The target was the multifunctional methyltransferase subunit Trm112.

Target sequence: MKLVTANFLTCAVKGCKTSSASFPLHFQDAELELEELDFQPEFIRNIIPRVDWDGLRVTANELGFSNLPEKKPEGEALNDEQTLKDLHRLLLETHVIEGKLVCGNCGHEYLIKEGIANFLLPSHLGLGLPDRIYIVAC

Starting minibinder sequence: PRPVSAEEAEQAFDDFMLILKRAAEHDGESAEILQRAIQLFEEAVYDRDGFEPFQRFFEEVRRKLQ

Backbone model:
């Protein structure tokens, strides 16, 4: 599970759709693995406007990356190579391989195993679908 | 692996967000669709070997969720 992916996910439990506490999902017991990738600065420039920055600051801090600026980088900041490298490492090269994502509204735990988060819910928690989950896009 | 262009990466992102929105609106096999979309999207933004399978998957999902 990459941080960029987690930034677009909300809790799928019934009743969390209307709660602001359902995003971001919170990392707990996270085990990280760094994957070195070819540097793609144009991808970072394109993705940053779409990131929920406050949510990213929360999830990054939970993983030990506590020095993100309060304001989203924009304009000339996105021309600074070190800024882009730091974001590339955080968003794309940092993998949560074990742990869980926890909803701040209902407390449901989405287990992460071998880098894969499980969003399958017991049917009694899902909206009208046995053995399935709904994920509400924010 | 060959890198994807910034435009191709932006397209994969837009397609991923559409899958998330459509899966939230449908009762069908949305959980499995979403699980697969997450995995394929994370591969699609790095290189063409990940981008092309994600494009094929998106077209299948688009037809299914019309």
């Amino acid at each position: 599970m990459k941080l960029v992916t987690a930034n677009f996910l909300t809790c799928a439990v019934k009743g969390c759709k209307t709660s602001s506490a359902s995003f971001p999902l919170h990392f707990q017991d996270a085990e990280l693995e760094l994957e070195e990738l070819d540097f793609q600065p144009e991808f970072i420039r394109n993705i940053i406007p779409r990131v929920d920055w406050d949510g990213l600051r929360v999830t990054a801090n939970e993983l030990g990356f506590s020095n993100l600026p309060e304001k989203k980088p924009e304009g000339e900041a996105l021309n600074d190579e070190q800024t882009l490298k730091d974001l590339h490492r955080l968003l794309l090269e940092t993998h949560v391989i074990e742990g869980k994502l926890v909803c701040g509204n209902c407390g449901h735990e989405y287990l992460i195993k071998e880098g894969i988060a499980n969003f399958l819910l017991p049917s009694h928690l899902g909206l009208g679908l046995p053995d399935r989950i709904y994920i509400v896009a924010c | 692996p060959r890198p994807v262009s910034a435009e191709e990466a932006e397209q994969a992102f837009d397609d991923f967000m559409l899958i998330l929105k459509r899966a939230a609106e449908h009762d069908g096999e949305s959980a499995e669709i979403l699980q697969r979309a997450i995995q394929l999207f994370e591969e699609a933004v790095y290189d063409r070997d990940g981008f092309e399978p994600f494009q094929r998957f998106f077209e299948e999902v688009r037809r299914k969720l019309q």

Every structure and outcome here reflects a computed prediction of the interface rather than a laboratory measurement.

Variant F13L/E42D/V45L was predicted to bind far more tightly than the starting design, and became the baseline for further mutation. The starting binder had no reliable placement on the target. In the variant, L13 on helix 1 lay against target F8, I47 and R50, and L45 on helix 2 against target F43. Nearby, D42 met target M1, K2 and T5, hydrogen-bonding to T5 and the K2 backbone. The three contributions were not separated.

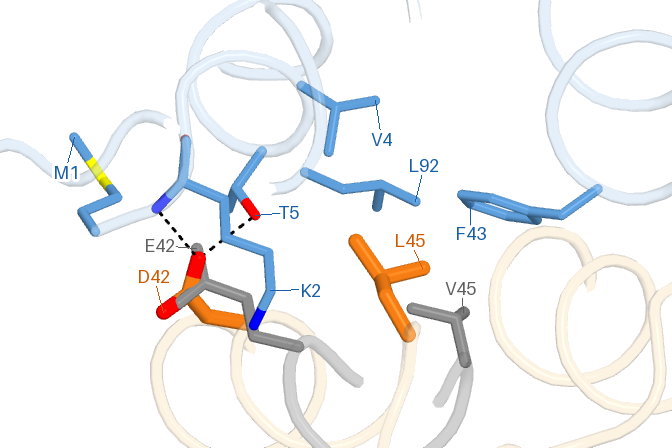
E42D and V45L beside target M1, K2, T5 and F43, with old side chains in gray, new ones in orange and target residues in blue. The close-ups each come from a single predicted structure, whose polar contacts are dashed; the text counts only contacts that most of the models share.

In variant L20F/D42E, predicted binding was greatly diminished. Binder L20 had only grazed target F8, whereas D42 had bonded to the target's N-terminus, and the model could no longer place the binder reliably. Glutamate's extra methylene may have misaligned those hydrogen bonds, although either mutation could have been responsible.

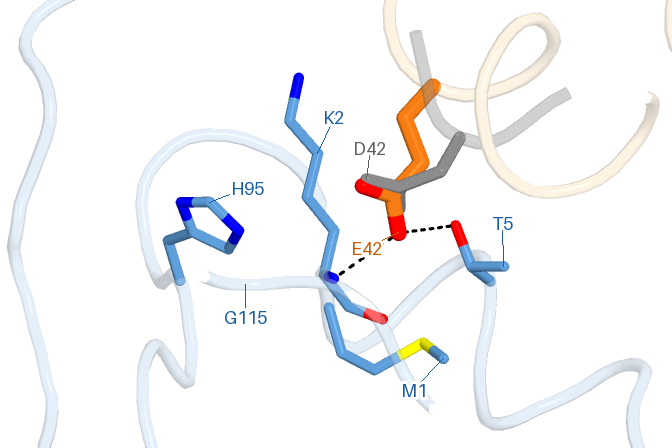
D42E beside target M1, K2 and T5.

According to the model, D42Q alone likely weakened binding severely. No dependable binding mode remained. Glutamine is longer than aspartate and uncharged, suggesting that the site at target M1, K2 and T5 needed a short side chain, a negative charge or both.

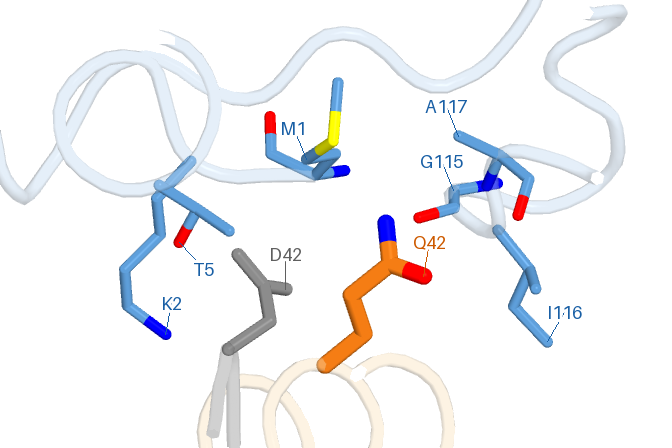
D42Q, overlaid on the earlier design's pose, near target M1, K2 and T5.

Variant E32I/Y46W was predicted to bind more loosely than the baseline. On helix 2, E32 had brushed target L120, while I32 reached L129 in a shifted pose. Binder Y46 had contacted target L37 and Q40 and hydrogen-bonded to the D38 backbone. W46 extended to target H88 and L92 but lacked that bond, a loss the added packing may not have offset.

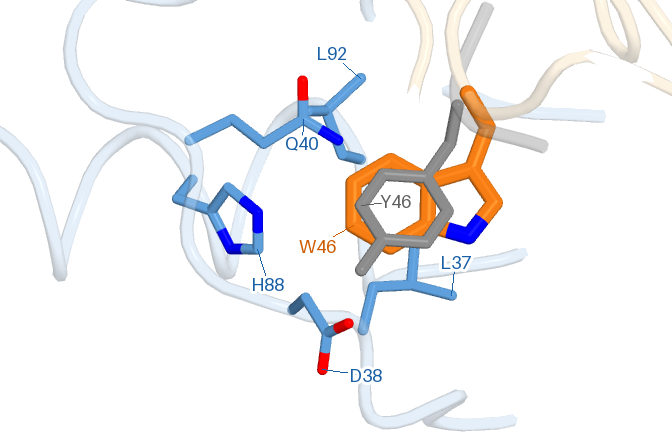
Y46W among target L37, D38, Q40, H88 and L92.

With P3L/S30Y/F41S, modelled binding fell sharply, and the binder's position became uncertain. Its loop residue P3 had rested on target Q40 and its helix 2 residue F41 on target T5, while S30 had no consistent partner. Removing the F41 ring may have disturbed the interface or the binder's own core, but this was not tested alone.

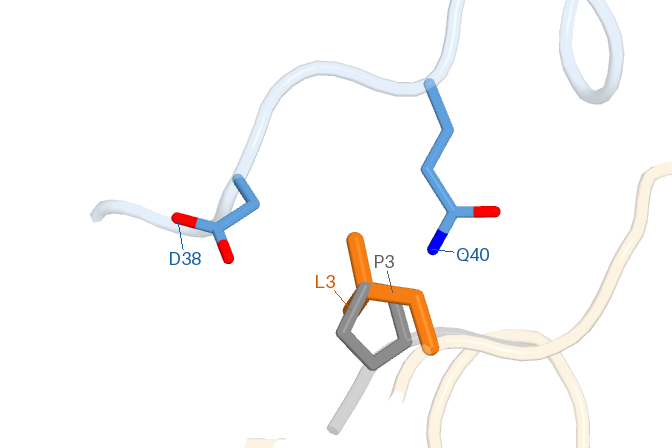
P3L near target D38 and Q40.

The model indicated that L20F alone likely had little effect on binding, and it was not kept. The pose shifted, and this helix 1 position exchanged a marginal contact with target F8 for packing against L9 and T10. This tolerance pointed to D42E as the damaging mutation in L20F/D42E.

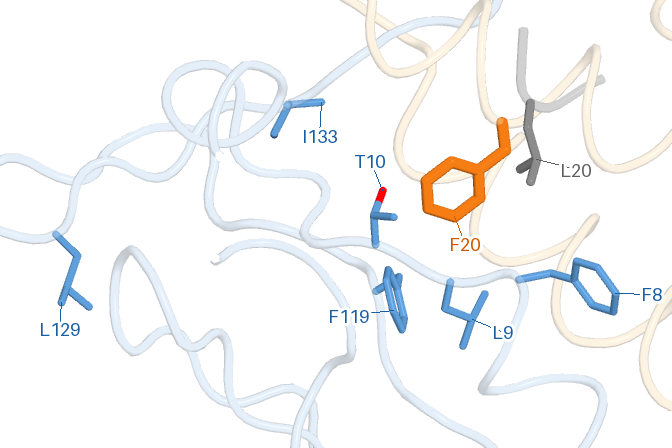
L20F beside target F8, L9 and T10.

Variant A31L/D42S was expected to bind far more loosely than the baseline, and yielded no reliable complex. Binder A31 had only skimmed target L120. Serine at position 42 is short but lacks a carboxylate, so the result was consistent with a need for aspartate, although the bulkier L31 could also have contributed.

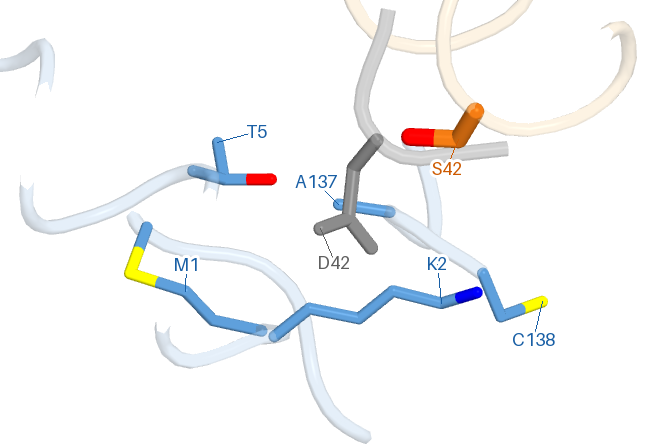
D42S beside target M1, K2 and T5.

For A6S/Q35L, computed binding was greatly diminished, with no well-defined pose. A6 on helix 1 had contacted target E42. Q35 on helix 2 had hydrogen-bonded to the backbone of target loop residues A117 and F119 while lying against N118 and L120. A leucine side chain cannot form such bonds, which offered a plausible but unisolated explanation.

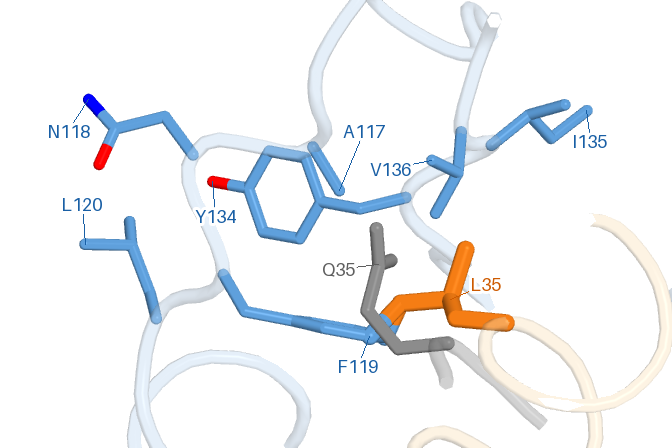
Q35L beside target A117, N118, F119 and L120.

By the model's estimate, M17V likely enhanced binding, and this variant became the baseline. M17 on helix 1 had contacted target F8, and V17 reached both F8 and I133. As the pose shifted, binder L45 gained target V4 and binder F16 lost target L9. The compact valine may have let the helix settle better against this hydrophobic surface.

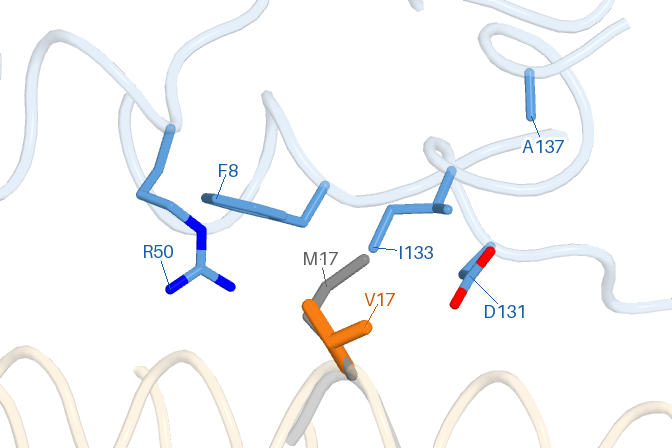
M17V near target F8 and I133.

Variant A9R/Q35N/Q39Y was predicted to bind more loosely than the new baseline. On helix 1, R9 kept alanine's contact with target F43 and added Q40 and a hydrogen bond to the D38 backbone. Binder Y39, like Q39, lay on target I116. The shorter N35, however, lost the bonds to the backbone of target A117, F119 and L120. In the shifted pose, binder V4 and A6 bonded to target Q40, but D42 lost target M1 and L45 lost target V4 and F43. Losses along helix 2 appeared to outweigh the gains.

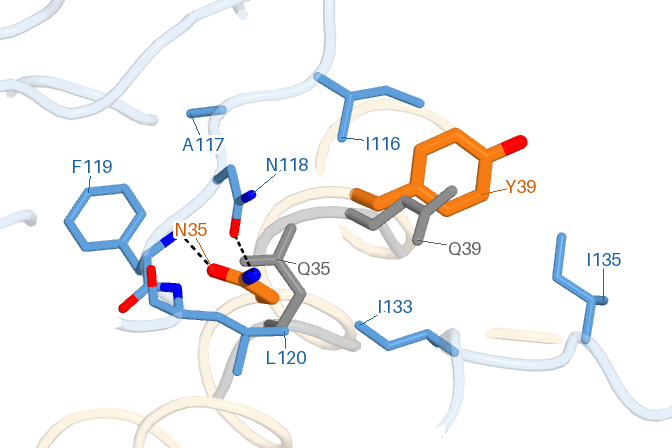
Q35N and Q39Y along target I116, A117, N118, F119 and L120.

With I38A, predicted binding was diminished. I38 on helix 2 had packed against target L9 and F119, whereas alanine scarcely reached T5 and F119. The small side chain probably left this hydrophobic patch underfilled, and a new salt bridge from binder E10 to target R50 did not compensate.

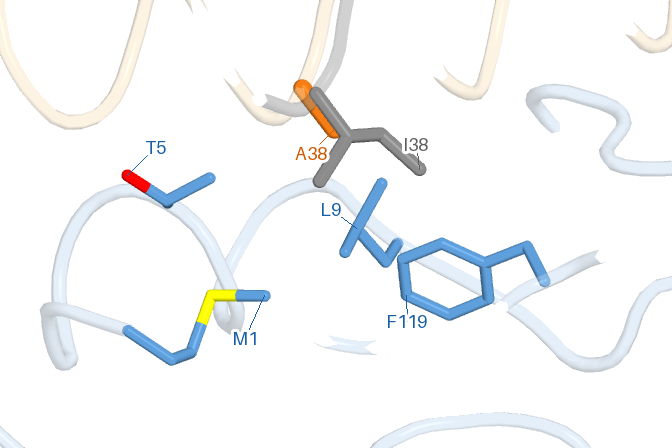
I38A among target M1, T5, L9 and F119.

In the model's view, Q35E likely reduced binding drastically, leaving no trustworthy placement. Glutamate matches glutamine in size but cannot donate hydrogen bonds when charged. The backbone carbonyls around target A117 and F119 therefore probably favored a donor over a carboxylate.

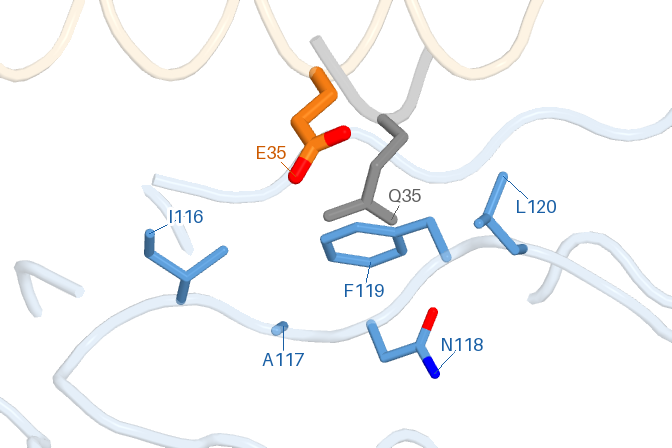
Q35E beside target A117, N118, F119 and L120.

Variant A9R/Y46R was predicted to bind more tightly than the baseline and replaced it. Where A9 had touched only target F43, R9 also hydrogen-bonded to Q40 and the D38 backbone. Binder R46 gave up tyrosine's bond to that backbone, kept target L37 and formed a salt bridge with target E35. As the pose shifted, the backbones of binder V4 and A6 bonded to target Q40, while D42 lost its own backbone's bond to target K2 and L45 left target V4 and F43. Both arginines plausibly suited this acidic loop, but neither was tested alone.

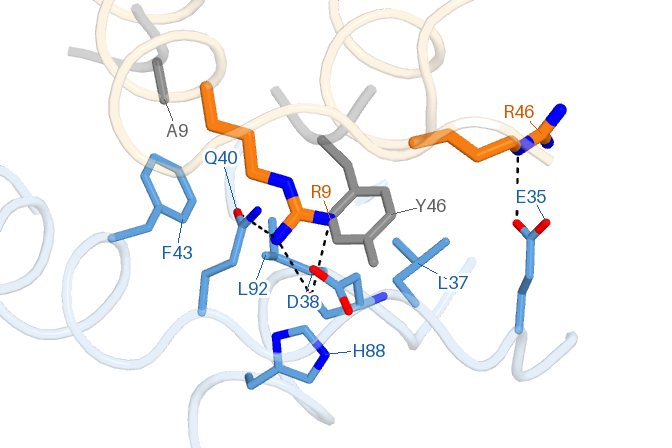
Y46R and A9R near target E35, L37, D38, Q40 and F43.

In variant R9Y/L20I/I38Q, modelled binding dropped steeply, and the complex could not be confidently predicted. Tyrosine removed the binder's positive charge near target D38, isoleucine reshaped a side chain resting on target F8 and L9, and glutamine introduced polarity opposite target L9 and F119. Any of these could have contributed.

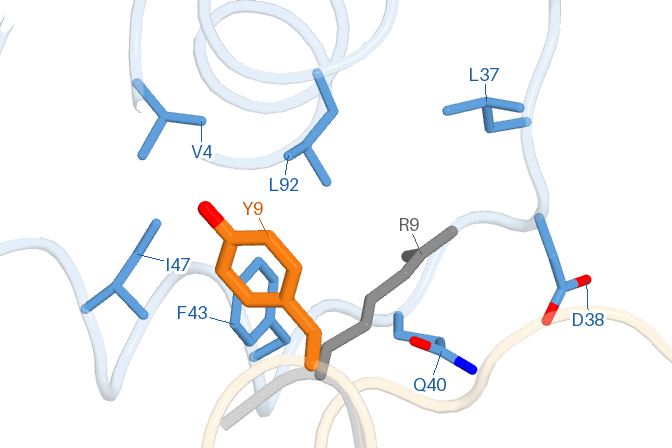
R9Y, overlaid on the earlier design's pose, near target D38, Q40 and F43.

The model suggested that A24R/A31S/Q35N likely left binding about unchanged, and the baseline was retained. Both alanines had made only glancing contacts. Binder R24 hydrogen-bonded to target T10 and the K17 backbone, and S31 to the target L121 backbone. N35 kept glutamine's bond to target F119 but lost the one to A117, so gains and losses may have cancelled.

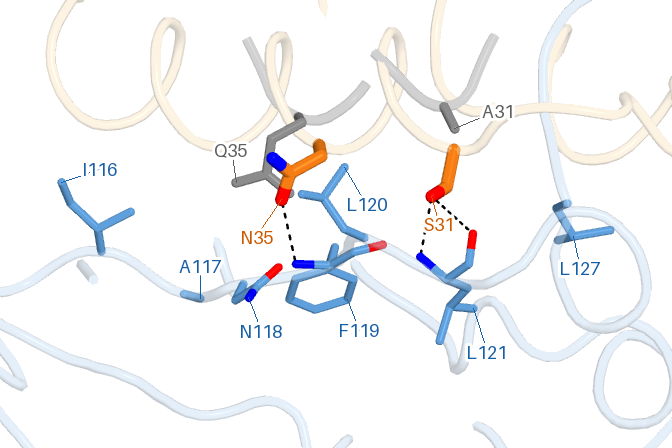
Q35N and A31S near target A117, F119, L120 and L121.

Variant R9A/L13F/D42E, which restored three starting residues, was expected to bind far more loosely than the baseline. Like the starting design, it had no reliable pose. Binder R9 had engaged target D38 and Q40, L13 target F8, I47 and R50, and D42 the target's N-terminus. Earlier variants implicated D42E, but the other reversions may also have mattered.

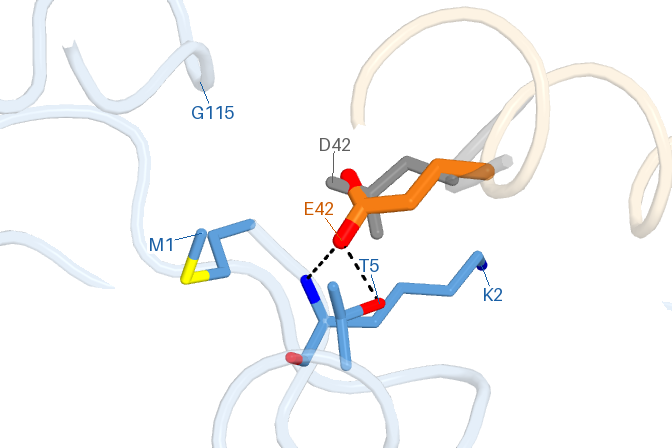
D42E near target M1, K2, T5 and G115.

The best design overall carried A9R/F13L/M17V/E42D/V45L/Y46R. Its interface was confidently modelled, and its predicted binding was far stronger than that of the starting design.

Final sequence: PRPVSAEEREQALDDFVLILKRAAEHDGESAEILQRAIQLFDEALRDRDGFEPFQRFFEEVRRKLQ

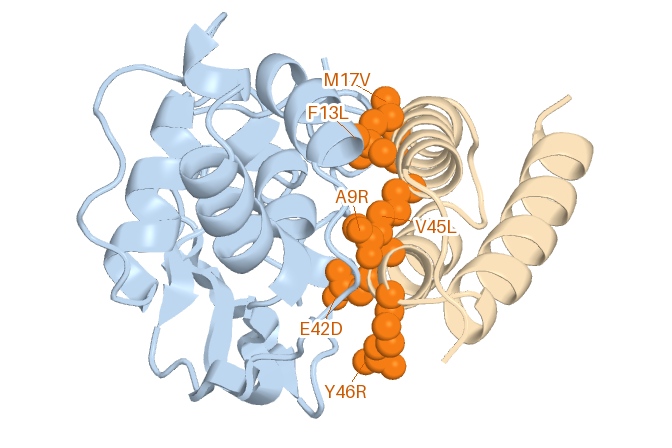
The final complex, with the target in pale blue, the binder in pale orange and side chains that differ from the start as orange spheres.

Overall, the predictions most clearly favored two polar anchors on binder helix 2: aspartate at position 42 against target M1, K2 and T5, and a hydrogen-bond donor, preferably glutamine, at position 35 against the backbone of target A117 and F119. They also favored hydrophobic cover for target F8, L9 and F119, with valine preferred to methionine at binder position 17, isoleucine to alanine at 38, and either leucine or phenylalanine accepted at 20. Leucines at 13 and 45, and arginines at 9 and 46 facing the target's acidic E35–Q40 loop, were favored only as tested in combination. The predictions argued against replacing binder D42, placing an acid or probably a nonpolar residue at 35, and shrinking I38 or, less certainly, F41.